# Designing a nanobody against a NusB/RsmB/TIM44 domain-containing protein

A surface that mixes oily and charged side chains poses a double problem: a binder must cover the nonpolar groups while compensating any charge that it takes away from water. The site considered here, on a NusB/RsmB/TIM44 domain-containing protein from Pseudomonadota, presented such a mixture across helices and an adjoining loop.

Target sequence: MINQYKGKNNPRVIVIQKLYGKFFNKDEIITFPKHRFKKFIKDIVNGTIERDDIINQEIKNHLNSDVNLKNLDKVFQVIIKSAIFEFLYKPKTSVKIIIKEYLNASNFFIEEAQTKYLNALLDKISKKLRNSNE

Starting nanobody (VHH): QVQLVESGGGLVQAGGSLRLSCAASGYTDDLIEMGWYRQAPGKERELVAGIIVGRDVTYYADSVKGRFTISRDNAKNTVYLQMNSLKPEDTAVYYCAASEGDTVKPSYWGQGTQVTVSS

Backbone model:
């Protein structure tokens, strides 16, 4: 039951789609579908947009010079920005859950080899933004 | 319920400095961000600076970068805004704000403190 809704109803898949539209497809107005997690989706999408400057600041401060975000696929950039928002602003959600949920969502956008790279990158970022027991 | 109390506003000459304080009291465990907004006459309220609670991550509007510094005393739930090199354009009512839960939209506002920068 839950597994058959995993991709279509996954709230973070919707987050990624909305952010991609905002950042890369010139979407000016963002609408949200009826969803049991609509508030959660809206908060992450709007928060990521409204705090894009702090997210970019944290990327600059904490990713070393051998990772250039703009050279990554656009969907990769969206996933990283959304995950950073959750690391910073969703302290009640553990690092493990955030990473797991974005890796699950990423399966609808990227290949498995890219998912391993995404996992490594999110893990590295989380260690800069969260304490080890979070 | 959280209560925000600002202090430190006043009249200052251009080039001068002021330090604003905002003390948060009540149930503060769910605060995720604190910050300062300002509103000049005839203008919309705008974000000036913010700090993520418990992360010591700060950010600033472009217009104040390098001149203003936000900081937080975690033990007292008090946020400070050090304003240096003040300009007449900084004249506004400054509001402390705090966000709670799972949204960055402020849930709590202080009463505001007037900052007037004379030329």
């Amino acid at each position: 039951m839950i597994n058959q809704y995993k991709g279509k109803n996954n709230p973070r898949v919707i987050v990624i789609q909305k952010l991609y539209g905002k950042f890369f497809n010139k979407d000016e107005i963002i609408t949200f579908p009826k969803h049991r997690f609509k508030k959660f989706i809206k908060d992450i999408v709007n928060g990521t947009i409204e705090r894009d400057d702090i997210i970019n600041q944290e990327i600059k401060n904490h990713l070393n010079s051998d990772v250039n975000l703009k050279n990554l696929d656009k969907v990769f950039q969206v996933i990283i920005k959304s995950a950073i928002f959750e690391f910073l602003y969703k302290p009640k959600t553990s690092v493990k859950i955030i990473i797991k949920e974005y890796l699950n969502a990423s399966n609808f956008f990227i290949e498995e080899a890219q998912t391993k790279y995404l996992n490594a990158l999110l893990d590295k970022i989380s260690k800069k933004l969260r304490n080890s027991n979070e | 319920q959280v209560q925000l109390v600002e202090s430190g506003g006043g009249l200052v000459q251009a080039g001068g400095s002021l330090r604003l304080s905002c003390a948060a009291s009540g149930y503060t465990d769910d605060l995720i961000e604190m910050g300062w907004y300002r509103q000049a006459p005839g203008k919309e309220r705008e974000l000036v600076a913010g700090i993520i609670v418990g992360r010591d991550v700060t950010y600033y509007a472009d217009s104040v970068k390098g001149r203003f510094t936000i900081s937080r005393d975690n033990a007292k739930n008090t946020v400070y805004l050090q304003m240096n090199s003040l300009k007449p354009e900084d004249t506004a009512v400054y509001y402390c704000a705090a966000s709670e839960g799972d949204t960055v939209k402020p849930s709590y506002w202080g009463q505001g403190t007037q900052v007037t920068v004379s030329s």

All structures and binding effects described here were predicted by computation, not measured. Residues are numbered sequentially along each chain, without an antibody numbering scheme.

In the starting model, binder E33 in CDR1 formed a salt bridge with target R51 and a hydrogen bond with target Y89. Binder I52 in CDR2 rested against target L88 and Y89, while binder V104 in CDR3 met target R51, F85 and Y89. A script chose the substitutions, and each variant was compared with the parent sequence, meaning the best design up to that point.

## D30→Y and R55→H

If tested, the variant with D30→Y and R55→H was expected to fall far behind the parent sequence. Binder D30 had grazed target K92, and binder R55 had paired with target E134 while lying near the like charge of target R130. The variant could not be placed reliably on the target, so its contacts offered no explanation.

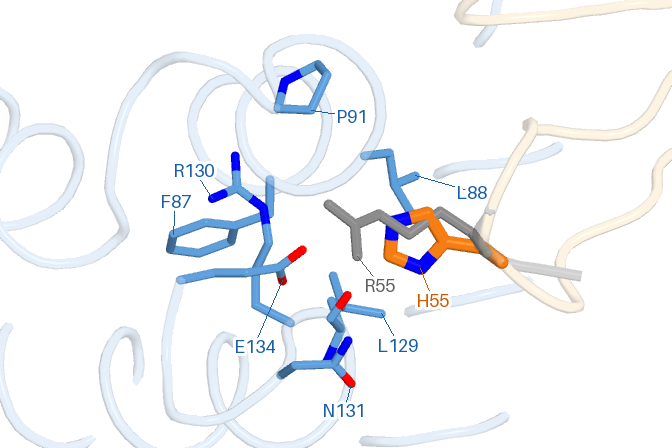
R55→H is overlaid on the earlier pose near target R130 and E134, with the old side chain gray, the new one orange and target residues blue. In every panel, a dashed line is a polar contact in that particular model; the text goes by what most predictions agree on, which may be fewer bonds.

## R55→P and D102→G

R55→P with D102→G made predicted binding stronger. Binder P55 only brushed target L88 and L129. Binder D102 had formed salt bridges with target K39 and K90 but sat close to target D43, whereas glycine made only light contact there. Binder I32 also gained packing against target Y89. Relief of like-charge repulsion at either position may have outweighed the lost salt bridges. Both substitutions were carried forward.

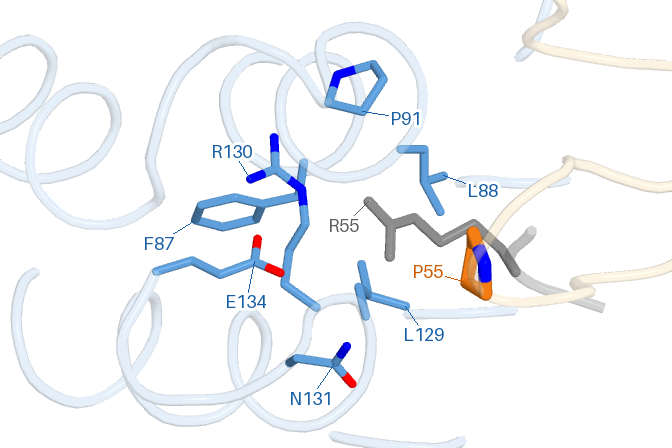
R55→P is shown with target L88, L129, R130 and E134.

## E33→Y and Y59→A

With E33→Y and Y59→A installed, the nanobody was predicted to be a far inferior binder. No dependable complex emerged. Tyrosine could not reproduce the salt bridge from binder E33 to target R51, and alanine removed the ring that binder Y59 had laid against target I54. Losing the charge pair was a plausible cause, although it was not isolated.

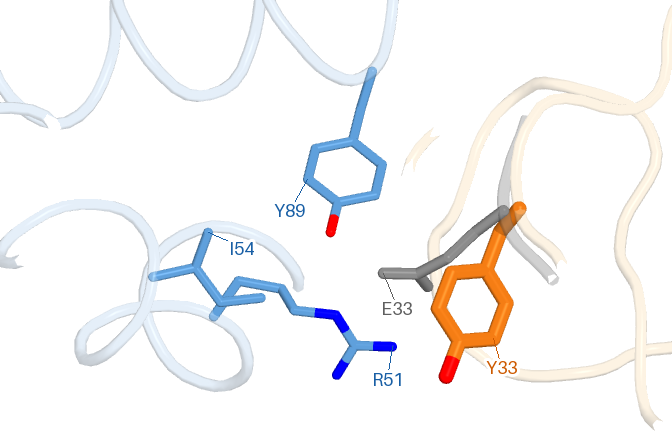
E33→Y is overlaid on the earlier pose beside target R51, I54 and Y89.

## I32→V and P55→V

The I32→V, P55→V variant bound the target worse in the prediction. Binder I32 had packed against target Y89 and P91, but the shorter valine scarcely reached Y89. Binder V55 made firmer contact with target L88 than proline had, while binder T58 lost its backbone hydrogen bond to target Q57. The local gain apparently did not repay the losses, and the parent sequence stayed.

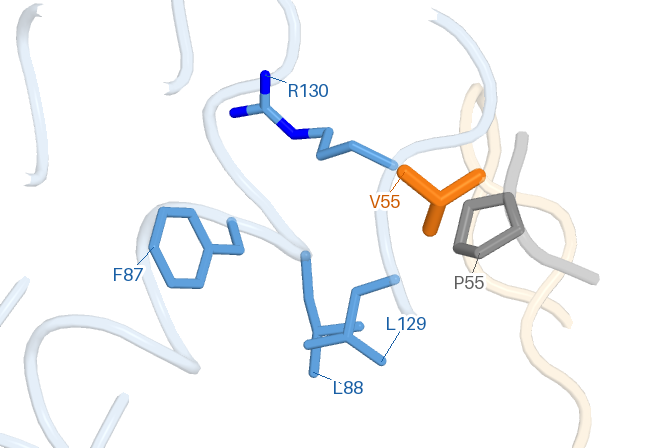
P55→V is shown with target F87, L88, L129 and R130.

## I32→V and V57→R

Assessed for binding, the variant with I32→V and V57→R was computed to hold the target more strongly than the parent sequence. Binder R57 kept valine's packing against target E58, adding a salt bridge to it and a hydrogen bond to the backbone of target K128. Binder V32 still leaned on target P91, though no longer on Y89.

Elsewhere, binder Y59 gained packing and a hydrogen bond with target R51, and the backbones of binder G102 and target Y89 became hydrogen-bonded. Since I32→V had also appeared in a losing pair, arginine was the likelier contributor. Both substitutions were kept.

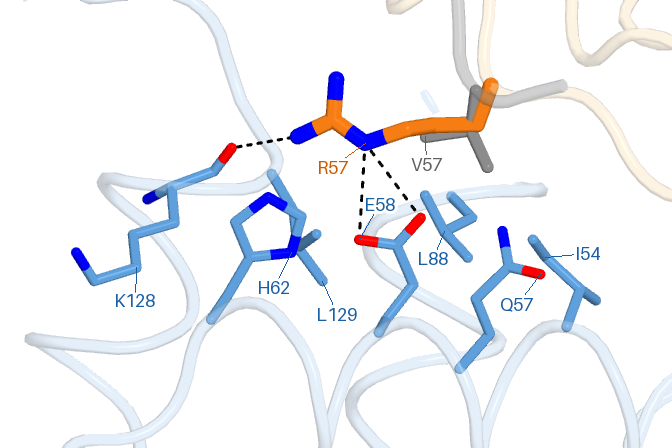
V57→R is shown with target I54, Q57, E58 and K128.

## I52→E and Y59→R

I52→E with Y59→R seemed to diminish predicted affinity sharply, and left no trustworthy binding geometry. Glutamate put a charge where binder I52 had covered target L88 and Y89. Arginine put a positive group where binder Y59 had contacted target R51. Either charge burial or repulsion could have been responsible.

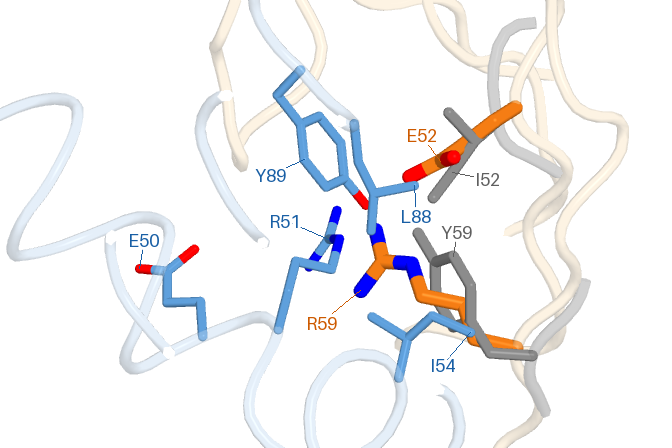
I52→E and Y59→R are overlaid on the earlier pose near target R51, I54, L88 and Y89.

## G101→R and G102→F

In a test, G101→R with G102→F would be expected to trail the parent sequence by a wide margin. Binder G101 had skimmed target Y89, and binder G102 had bonded to its backbone. The variant had no reliable placement. Large side chains may have prevented this close approach, or disfavored a loop shape that glycine adopts easily.

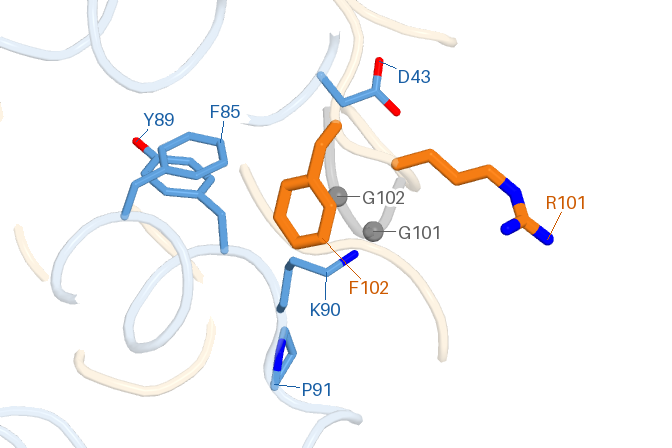
G101→R and G102→F are overlaid on the earlier pose near target D43, Y89, K90 and P91.

## V32→A and I52→S

V32→A with I52→S made modelled binding weaker. Binder A32 packed against target Y89 instead of P91, and binder S52 kept target Y89 but lost L88, which binder P55 and R57 now contacted. Binder D30, which in the parent sequence formed a salt bridge with target K92, merely rested against it. The hydrogen bonds from binder E33 to target Y89 and from binder R57 to target K128 also disappeared. Smaller side chains may have let the interface slip.

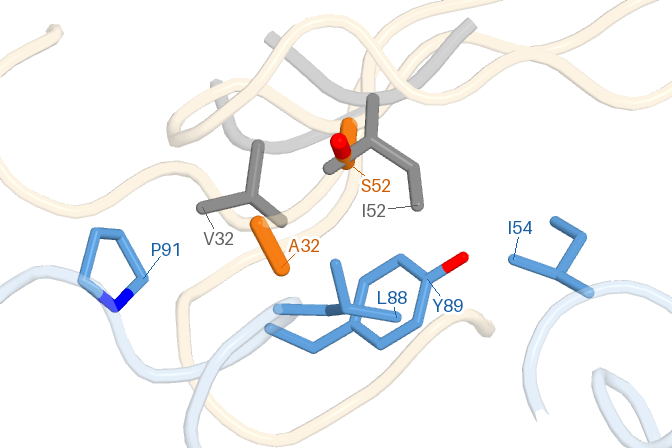
V32→A and I52→S are shown with target I54, L88, Y89 and P91.

## P55→L and Y59→G

With P55→L and Y59→G installed, the nanobody was predicted to be a roughly equivalent binder. Leucine, like proline, only grazed target L88 and L129. Binder G59 gave up tyrosine's hold on target R51 and hardly touched target D53 and I54. Binder R57 lost its bond to target K128, while binder T103 gained packing against target D43. The tyrosine thus appeared dispensable, but the parent sequence was retained.

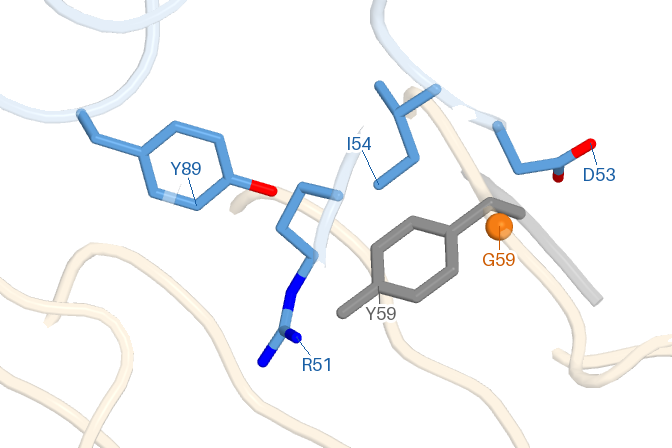
Y59→G is shown with target R51, D53, I54 and Y89.

## I52→V and R57→G

For I52→V with R57→G, the prediction was poorer binding. Binder V52 contacted target I54 and Y89 but not L88, and glycine surrendered arginine's packing and polar bonds around target E58 and K128. Binder Y59 moved from target R51 to target D53, which also paired with binder K65. These new contacts seemingly could not make up for the trimmed side chains.

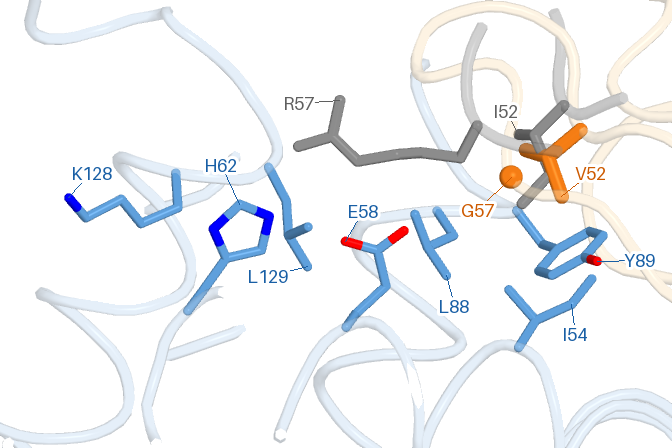
I52→V and R57→G are shown with target I54, E58, L88, Y89 and K128.

## D30→Y and G102→F

When binding was computed for D30→Y with G102→F, it was much weaker than that of the parent sequence, with no credible complex. Tyrosine removed the charge that had paired with target K92, and phenylalanine added bulk beside the backbone of target Y89. Each had already appeared in a badly losing pair, so either could have done the damage.

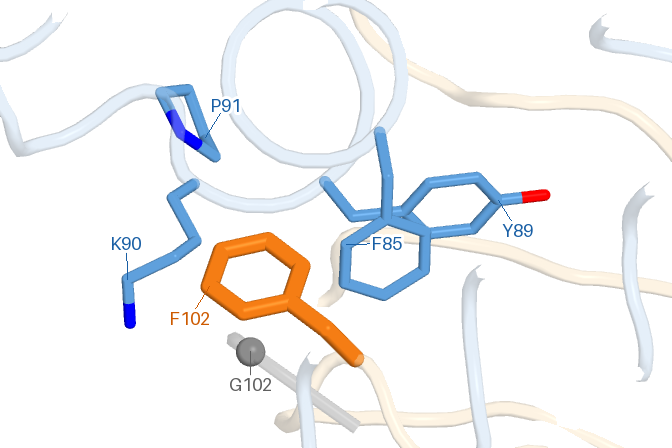
G102→F is overlaid on the earlier pose near target F85, Y89, K90 and P91.

## D30→V and I52→Q

D30→V with I52→Q appeared to reduce modelled affinity greatly. Valine could not maintain the salt bridge to target K92, and glutamine brought a polar amide to the nonpolar contact with target L88 and Y89. The variant's placement was uncertain, so these explanations rested on the earlier contacts alone.

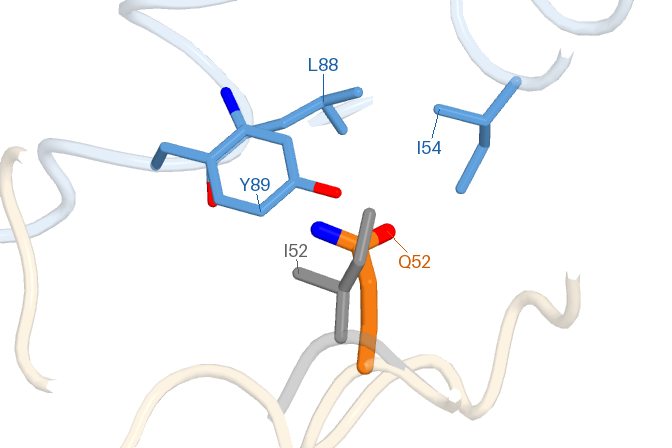
I52→Q is shown with target I54, L88 and Y89.

## G102→D and T103→R

If tested, G102→D with T103→R was expected to finish far behind the parent sequence. Binder T103 had lightly touched target D43, so arginine might have found a partner there, yet no convincing complex formed. Restoring aspartate at binder position 102 may have revived the repulsion from target D43 and disturbed the backbone bond to target Y89. The starting design had accommodated that aspartate, however, so it was unlikely to be the whole explanation.

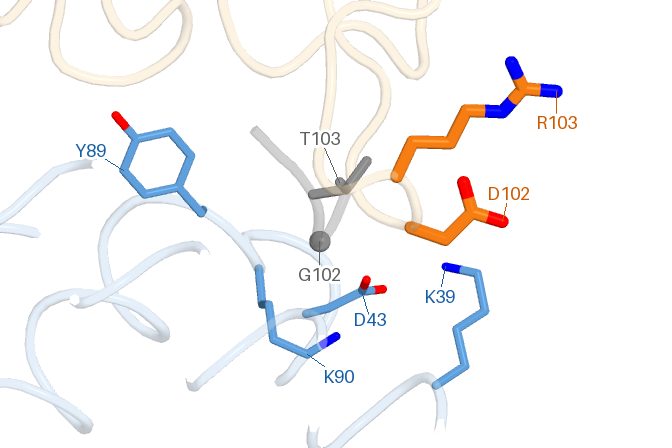
G102→D and T103→R are overlaid on the earlier pose near target K39, D43, Y89 and K90.

## R57→I and S99→I

R57→I with S99→I strengthened predicted binding. Binder I57 still packed against target E58, without the salt bridge or the hydrogen bond to target K128. Binder I99 just reached target R51, where serine had made no steady contact. The contacts did not readily explain the gain, although exposed salt bridges often contribute little because water competes for both partners. Both substitutions entered the parent sequence.

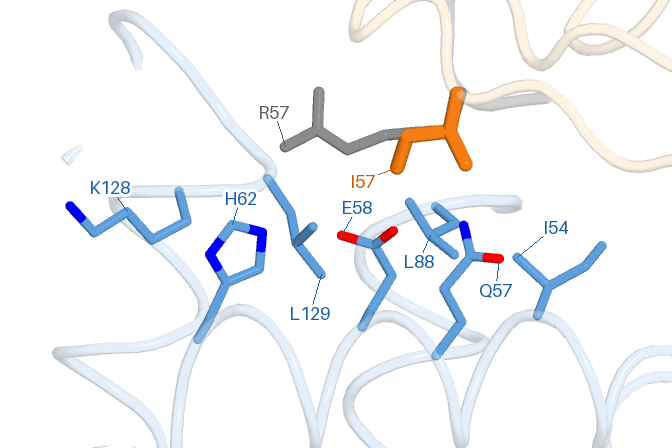
R57→I is shown with target I54, E58, L88 and K128.

## V53→L and Y59→I

With V53→L and Y59→I in place, the nanobody was modelled as a superior binder. Binder position 53 made no steady target contact before or after. Binder I59 preserved packing against target R51 and I54 but lost the hydrogen bond to R51, and binder I52 lost a contact it had acquired with target I54. A compact nonpolar side chain may have suited position 59, or leucine may have helped shape CDR2. Both substitutions were carried forward.

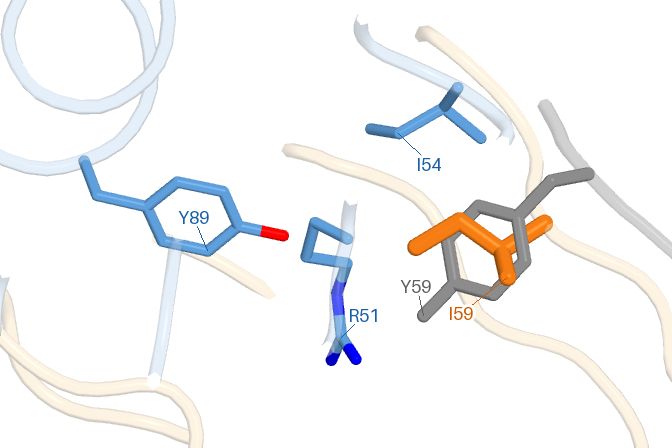
Y59→I is shown with target R51, I54 and Y89.

## D30→L and G101→Y

The computed verdict on D30→L with G101→Y was that it bound the target worse. Binder L30 lay against target K92 but could not form aspartate's salt bridge. Where glycine had only skimmed target Y89, binder Y101 spread over target K90, P91 and K92 and hydrogen-bonded to target T93. The lost charge pair, or strain in CDR3, may have cost more than this added surface returned.

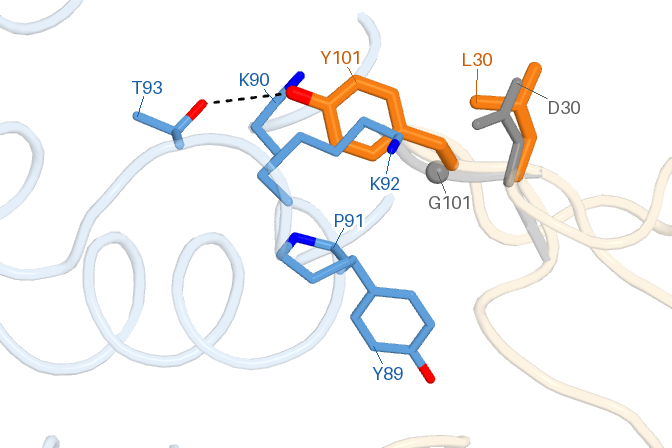
D30→L and G101→Y are shown with target K90, P91, K92 and T93.

## V32→L and G101→R

Assessed against the parent sequence, V32→L with G101→R was predicted to bind far less strongly, and its position on the target was unresolved. Binder V32 had fitted against target Y89 and P91, where leucine's different branching may have fitted poorly. Arginine at binder position 101 would also have brought positive charge toward target K90 and K92.

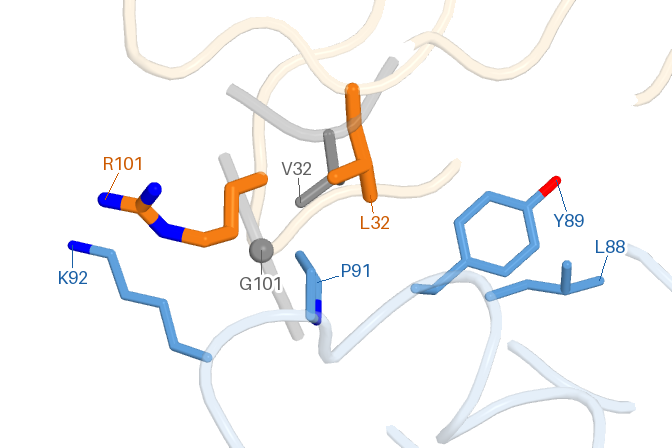
V32→L and G101→R are shown with target L88, Y89, P91 and K92.

## G54→D and I57→F

G54→D with I57→F seemed to lower computed affinity severely. Binder G54 had made no steady contact, and aspartate only brushed target L129, S132 and N133. Binder F57 extended its packing from target E58 to target I54, but binder E33 lost its packing against target Y89. The ring may have displaced the nanobody, or losing glycine may have strained CDR2. The contacts alone did not account for so large a drop.

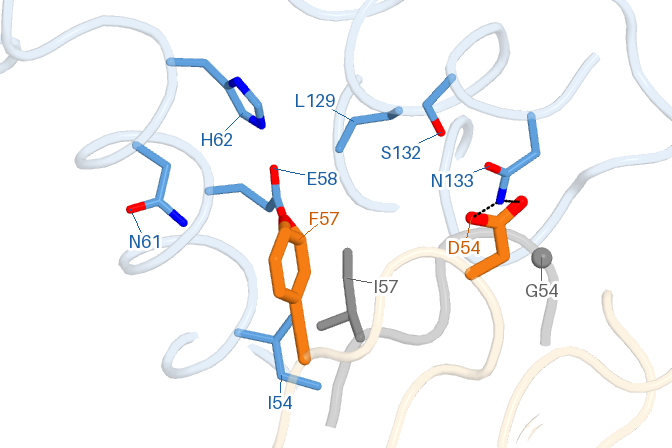
G54→D and I57→F are shown with target I54, E58, L129, S132 and N133.

## The resulting design

The best design was the variant that introduced V53→L and Y59→I. It also carried I32→V, R55→P, V57→I (by way of arginine), S99→I and D102→G. It was predicted to bind far better than the starting nanobody, with a confidently modelled interface.

Final sequence: QVQLVESGGGLVQAGGSLRLSCAASGYTDDLVEMGWYRQAPGKERELVAGIILGPDITIYADSVKGRFTISRDNAKNTVYLQMNSLKPEDTAVYYCAAIEGGTVKPSYWGQGTQVTVSS

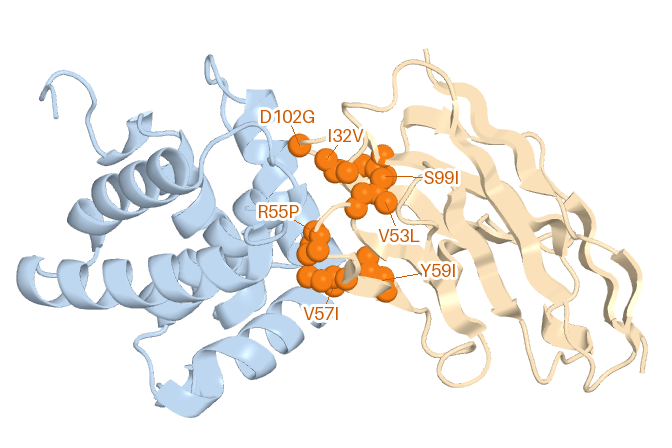
The final complex is shown with the target pale blue, the binder pale orange and side chains that differ from the start as orange spheres.

## What this target wants from a binder

Because substitutions came in pairs, preferences at single positions remained inferences. The predictions favored surrounding target Y89 with medium-sized nonpolar side chains: binder V32 toward target P91, binder I52 toward target L88, and binder V104, which was never varied, toward target F85 and R51. Acidic side chains complemented this patch, with binder D30 pairing with target K92 and binder E33 with target R51.

The predictions also favored glycine at binder positions 101 and 102, the latter bonding to the backbone of target Y89. Isoleucine served well at binder position 57 against target E58, and at binder position 59 against target R51 and I54.

The changes to avoid, by these predictions, were removing either acid, shortening binder I52 or making it polar, and putting bulky residues in place of the CDR3 glycines. Charges placed beside like charges on the target were also suspect, and additional contacts did not by themselves mean stronger predicted binding.